# Shaping a minibinder interface against immunity protein 22

The target was immunity protein 22 of a polymorphic toxin system from Actinomycetes.

Target sequence, possibly a single domain of the protein: MSSDFGFWKRGTGDPAEIFDRLAEGDTSDLASDPGVKRFRDGLLVRWADIEDVLEPSTFDLEDSPDDALTYVLLTLSVRQLDYLPEILSMAKDNGLVGFSGVAGEPI

Starting minibinder sequence: DVRARPARDEGRDYTYVTVRLPGNATADEKRRAAERGAAGVDRAAGRPNKGYRYFPLRLASGDILVMIYVQV

Predicted starting complex, target first:
């Protein structure tokens, strides 16, 4: 289990299948949306330690810069789960679909 | 529904379990669900845990998934 939470705006198909493909690095079900990047940027501003658990990483973006507008995956530590209510509120404010890899269901 | 899975975080070993509750679950019901989940981990391990934390998560369905991290 590589990621606990996924967020996106413009996905095609079943959210569980979208998440499974995304967890394997496959973004073919997703299109870019500026709301995703706003969410990503908001997370990076709000918590200094979130960069280490956020995909796409800055290294990933060297090869696929548009992924910053396509999705966010978070693999939160137990301590970082305290951020989750605020993270979910921020995702909602940007109109994103949220998905729990743990539940296998949308949030 | 309790599903135990090993996890590692901050140099500590955790067993990860979940309990699903109806969306109208109270704070006490969530806490008791976490207690039951942690007790289940203890029974499976054959020894008491070293502590646990829990995090309720409201799903789009309206149900609440209580995510429980049990330190082993």
């Amino acid at each position: 289990m590589s990621s606990d939470f996924g967020f996106w705006k413009r996905g095609t198909g079943d959210p569980a299948e979208i998440f499974d493909r995304l967890a394997e690095g496959d973004t073919s079900d997703l299109a870019s949306d500026p709301g995703v990047k706003r969410f990503r940027d908001g997370l990076l501003v709000r918590w200094a330690d979130i960069e280490d658990v956020l995909e796409p990483s800055t290294f990933d973006l060297e090869d696929s810069p548009d992924d910053a507008l396509t999705y966010v995956l978070l693999t939160l530590s137990v301590r970082q789960l305290d951020y989750l209510p605020e993270i979910l509120s921020m995702a909602k404010d940007n109109g994103l679909v949220g998905f729990s890899g743990v539940a296998g269901e949308p949030i | 529904d309790v599903r135990a899975r090993p996890a590692r975080d901050e140099g500590r070993d955790y067993t990860y379990v979940t309990v699903r509750l109806p969306g109208n679950a109270t704070a006490d019901e969530k806490r008791r669900a976490a207690e039951r989940g942690a007790a289940g981990v203890d029974r499976a391990a054959g020894r008491p845990n070293k502590g646990y934390r829990y995090f309720p998560l409201r799903l789009a369905s309206g149900d609440i998934l209580v995510m429980i991290y049990v330190q082993v």

Every structure and binding outcome described here was predicted by computation, and none was measured.

## The contact at target Val78 and the target's C-terminal end

The first mutant was D9S+R58P. Binder Asp9, on the first strand, lay against target Ser77 and Val78 and hydrogen-bonded to the Val78 backbone, while binder Arg58, on the third strand, only grazed target Ile107. The mutant was predicted to outbind the starting design and became the parent sequence.

Ser9 kept the hydrogen bond and the Val78 packing, and Pro58 brushed target Leu88 and Ile107. Binder Glu10 took over the Ser77 contact, binder Arg53 reached Val78, and binder Leu59 eased away from target Ala103. A small serine may have let its neighbors settle closer, although either mutation could have supplied the gain.

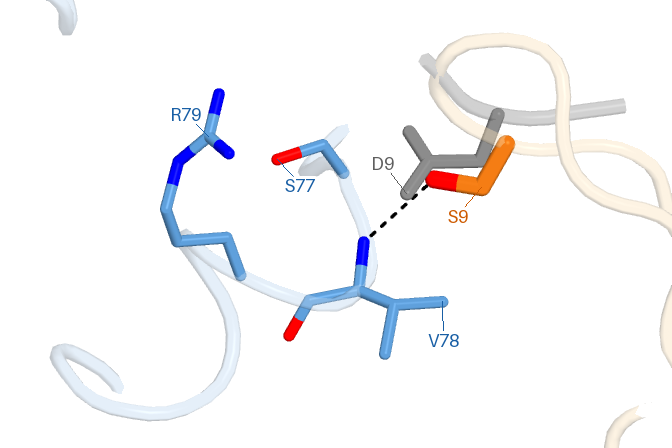
D9S beside target Ser77, Val78 and Arg79, with the old side chain in gray, the new one in orange and target residues in blue. In every panel, a dashed line is a polar contact in that particular model; some don't hold up in repeat predictions, and the text doesn't count them.

L59D changed a third-strand leucine that lightly touched target Ala103, Glu105, Pro106 and Ile107. It made predicted binding far weaker. The binder could no longer be placed reliably on the target, so any explanation is tentative, but a carboxylate would probably be unwelcome beside acidic Glu105 and its nonpolar neighbors.

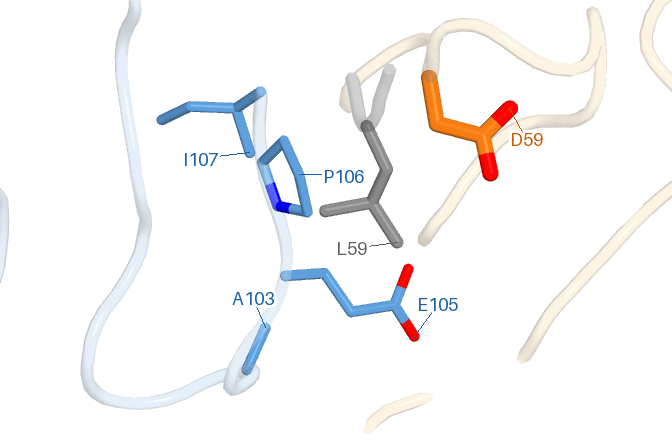
L59D with target Ala103, Glu105, Pro106 and Ile107.

S9Y put an aromatic ring in place of the serine that packed against target Val78 and bonded to its backbone. The computed verdict was detrimental. Tyr9 rested on target Leu76 and Ser77 instead, without the hydrogen bond, and binder Glu10 stopped packing against target Arg79. The ring was probably too bulky to sit where serine had.

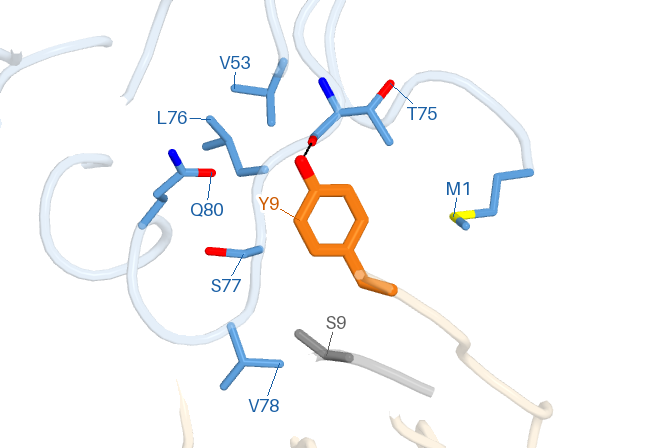
S9Y among target residues including Leu76, Ser77 and Val78.

A60L enlarged a binder loop residue that sat against target Pro106 and Ile107 and shared a backbone-to-backbone hydrogen bond with Pro106. The mutant matched the parent sequence in predicted binding and was not kept. Leu60 made the same contacts, suggesting that this site relied on the main chain and had little use for extra side-chain carbon.

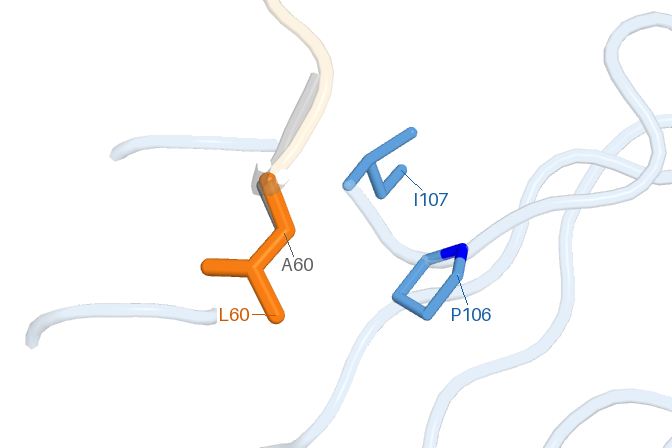
A60L next to target Pro106 and Ile107.

## The binder's third strand and the loop before it

F55V shrank a third-strand phenylalanine whose ring covered Val78, Leu81 and Asp82 on a helical stretch of the target. It made modelled binding much weaker. Val55 reached only Leu81, and binder Arg53 lost its packing against Val78. Valine is hydrophobic too, but it was apparently too short to span this surface.

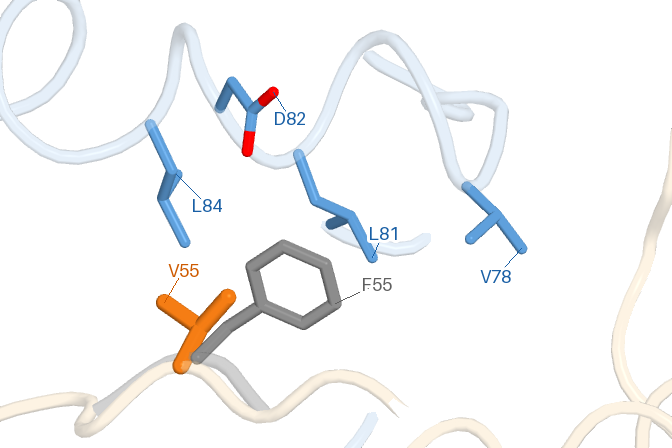
F55V facing target Val78, Leu81, Asp82 and Leu84.

N49D+G51E introduced acids at a loop asparagine and a third-strand glycine of the binder, neither in stable contact with the target. The prediction judged the pair detrimental. The new residues also stayed clear of the target, while binder Leu65 and Met67 gained contact with target Val102. These contacts did not explain the decline; added negative charge or the loss of a flexible glycine may have contributed.

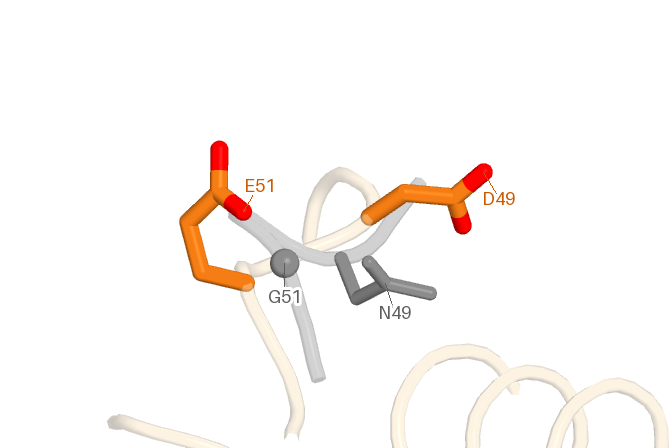
N49D+G51E, with no target residue near enough to be drawn.

## Nonpolar surfaces at target Val102, Val78 and Leu81

Y16L replaced a second-strand tyrosine that leaned on Val102, in a target loop. The binder with Y16L was predicted to outbind the parent sequence, and the mutation was carried forward alongside D9S+R58P. Leu16 still touched Val102, and binder Met67 joined it there, although binder Glu10 lost its packing against target Arg79.

A compact aliphatic side chain plausibly fitted the valine better than a large ring bearing a hydroxyl. The Met67 contact was no guarantee of improvement, since it had also appeared with S9Y and N49D+G51E.

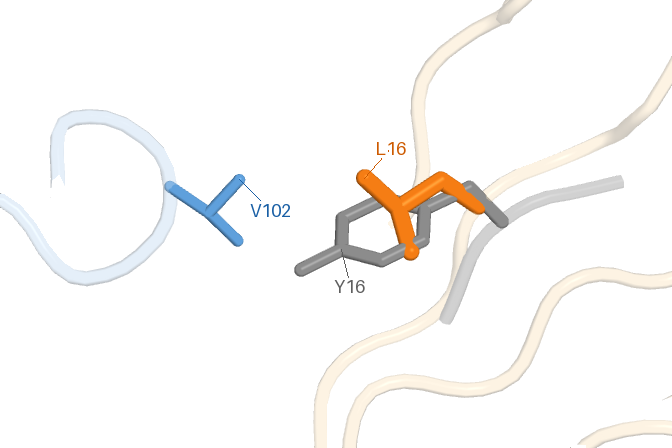
Y16L beside target Val102.

Y14I+Y69Q removed two binder tyrosines: Tyr14 on the second strand, which touched target Val78, and Tyr69 on the fourth, which touched Val78 and Leu81. Together the mutations made predicted binding far weaker. Ile14 made no lasting contact, and Gln69 retained only Val78. Binder Ser9 also lost its hydrogen bond, and binder Glu10 and Arg53 lost their packing against target Ser77 and Val78, respectively. One or both rings probably supported this whole cluster of contacts.

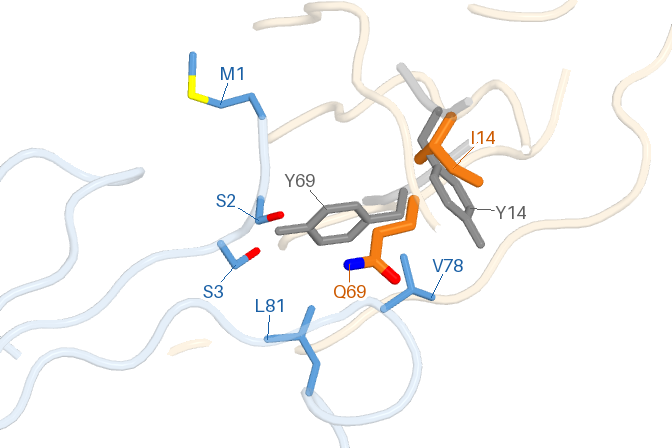
Y14I+Y69Q with target Met1, Ser2, Ser3, Val78 and Leu81.

## The interface rim and the salt bridge to target Asp82

R8M+P58E changed binder Arg8, a first-strand residue with no persistent target contact, and binder Pro58, which skimmed target Leu88 and Ile107. In the modelling, the combination was detrimental. Met8 grazed target Met1, Glu58 grazed Ile107, and binder Leu59 regained its packing against target Ala103. Such modest shifts offered no clear cause. Proline may have usefully stiffened the backbone, but its loss could not be separated from that of the Arg8 charge.

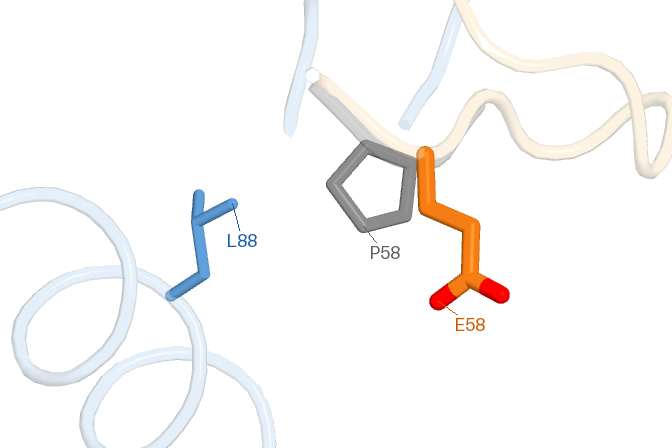
P58E near target Leu88.

R53K exchanged one basic residue for another on the third strand, where binder Arg53 lay against target Val78 and formed a salt bridge with target Asp82. This mutant was predicted to match the parent sequence, which stayed unchanged. Lys53 held the salt bridge without the packing, suggesting that positive charge mattered more here than the shape of arginine.

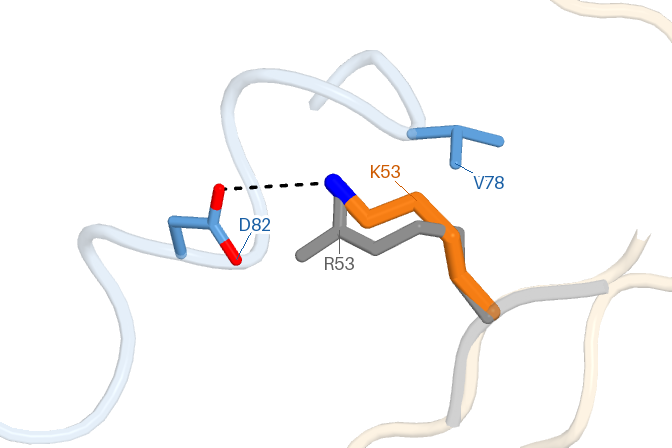
R53K with target Val78 and Asp82.

Y14I+R53V replaced two binder residues that touched target Val78, the arginine also pairing with target Asp82. Computed binding became far weaker. Ile14 again had no stable partner, Val53 only brushed Val78, and the salt bridge was gone. Binder Ser9 and Phe55 ceased to pack against Val78 as well. The short, branched side chains probably left that valine poorly covered. Both mutants containing Y14I had fared very badly, which cast suspicion on it, though it was never tested alone.

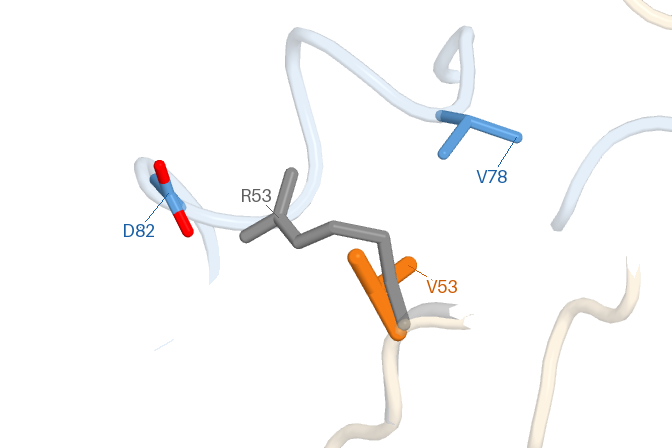
R53V with target Val78 and Asp82.

## Strand positions facing target Glu105, Val102 and Leu81

A7F+L59W placed aromatic rings at binder Ala7, on the first strand and without a regular target partner, and binder Leu59, which in this parent sequence rested against target Glu105. The predicted effect was strongly detrimental.

Phe7 reached target Val78, while Trp59 spread over target Ser100, Ala103 and Glu105 and hydrogen-bonded to the glutamate. Binder Met67 gained contact with target Phe5, and binder Arg53 came off Val78. The added contacts did not account for the result. One or both rings may have crowded the interface, since touching more of a target need not mean fitting it better.

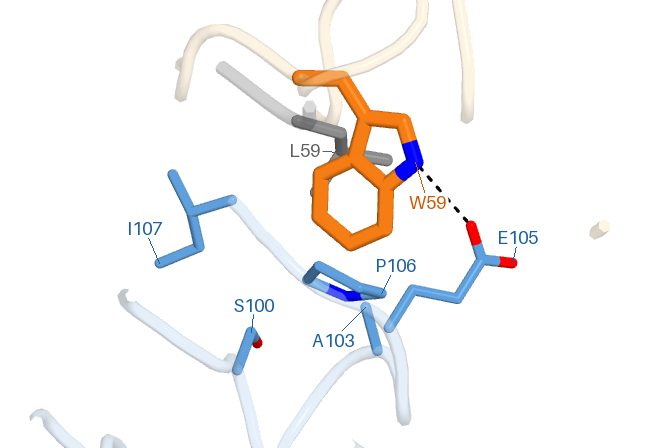
L59W with target Ser100, Ala103, Glu105, Pro106 and Ile107.

T18I+F55N altered binder Thr18, a second-strand residue just within reach of target Val102, and binder Phe55, which lay over target Val78 and Leu81. The mutant was predicted to underperform the parent sequence. Ile18 packed against Val102, but binder Leu16 lost that contact. Asn55 kept Leu81 and hydrogen-bonded to target Asp82 while giving up Val78. As with F55V, losing the ring was a likely cost, although competition for Val102 could also have played a part.

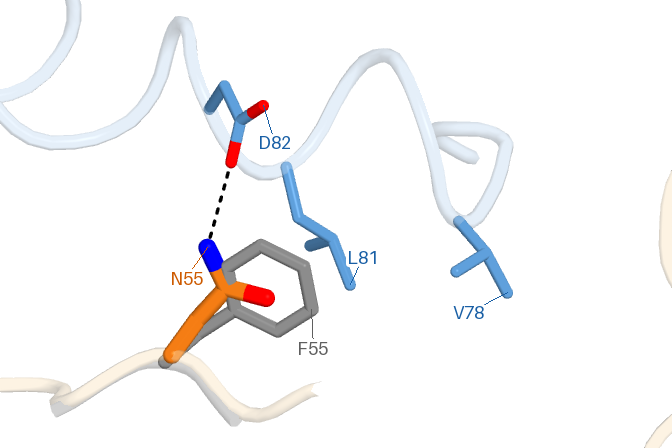
F55N facing target Val78, Leu81 and Asp82.

R20H replaced the second-strand arginine that formed a salt bridge with target Glu105. It left predicted binding about the same and was not adopted. His20, shorter and mostly uncharged at neutral pH, scarcely reached the glutamate. This bridge therefore seemed to contribute little, as often happens when water competes for the charged groups.

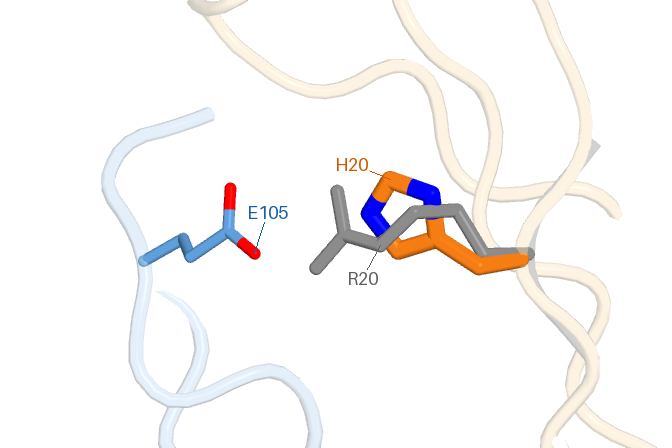
R20H beside target Glu105.

F55W enlarged the binder ring that covered target Val78 and Leu81. The computed verdict was inconsequential, and phenylalanine stayed. Trp55 preserved both contacts and added a hydrogen bond to target Asp82, while binder Arg53 lost its Val78 packing. Taken with the valine and asparagine mutants, this suggested that spanning both nonpolar residues mattered more than bonding to Asp82.

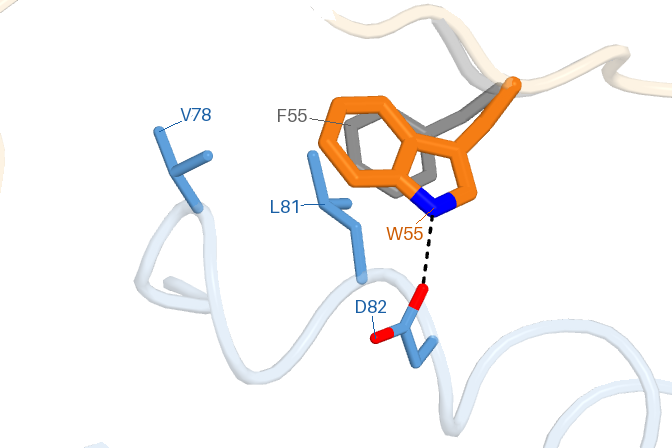
F55W facing target Val78, Leu81 and Asp82.

## The outer end of the binder's second strand

R12K changed a second-strand arginine that had no sustained contact with the target. The binder with R12K matched the parent sequence in the prediction, and the mutation was not retained. Lys12 likewise found no partner, so a swap that preserved charge presumably had little to disturb.

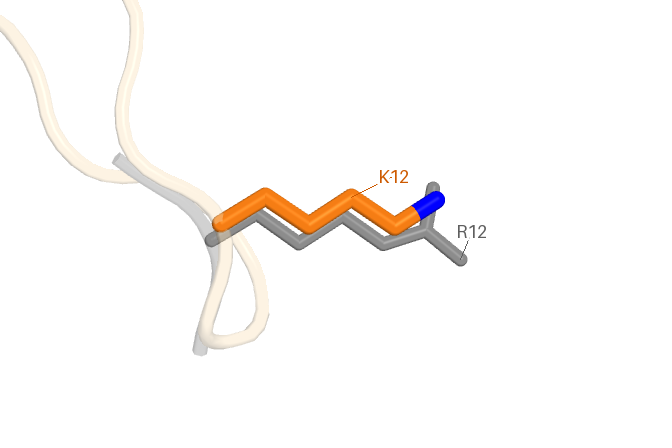
R12K, with no target residue close enough to be shown.

## The whole interface

The best design carried D9S+Y16L+R58P. It was predicted to bind far better than the starting design, and its interface was modelled with confidence.

Best sequence: DVRARPARSEGRDYTLVTVRLPGNATADEKRRAAERGAAGVDRAAGRPNKGYRYFPLPLASGDILVMIYVQV

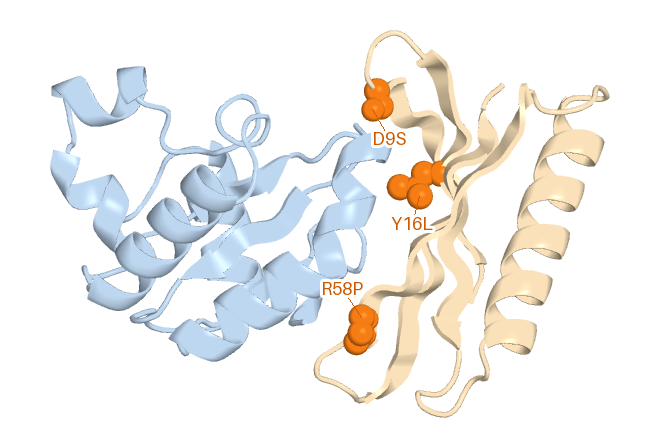
The whole final complex, with the target in pale blue, the binder in pale orange and the side chains changed by D9S+Y16L+R58P as orange spheres.

Above all, the predictions favored close cover of target Val78 and Leu81. That meant an aromatic ring at binder position 55, either phenylalanine or tryptophan, and keeping Tyr14 and Tyr69, whose separate contributions remained unresolved. Around them, the preferred designs had a small hydrogen-bonding residue at binder position 9 for the Val78 backbone, and arginine or lysine at position 53 for target Asp82.

Toward the target's C-terminus, the predictions favored leucine over tyrosine at binder position 16, against target Val102, and leucine at position 59. Binder Pro58 belonged to the best design, though its own effect was never isolated. Binder position 60 held its backbone bond to target Pro106 with either alanine or leucine, and the salt bridge from binder Arg20 appeared dispensable.

The predictions argued against tyrosine at binder position 9, a short side chain at 55 and aspartate at 59. They also disfavored, as pairs, acids at 49 and 51, large rings at 7 and 59, R8M+P58E, and mutations that stripped the packing from around target Val78.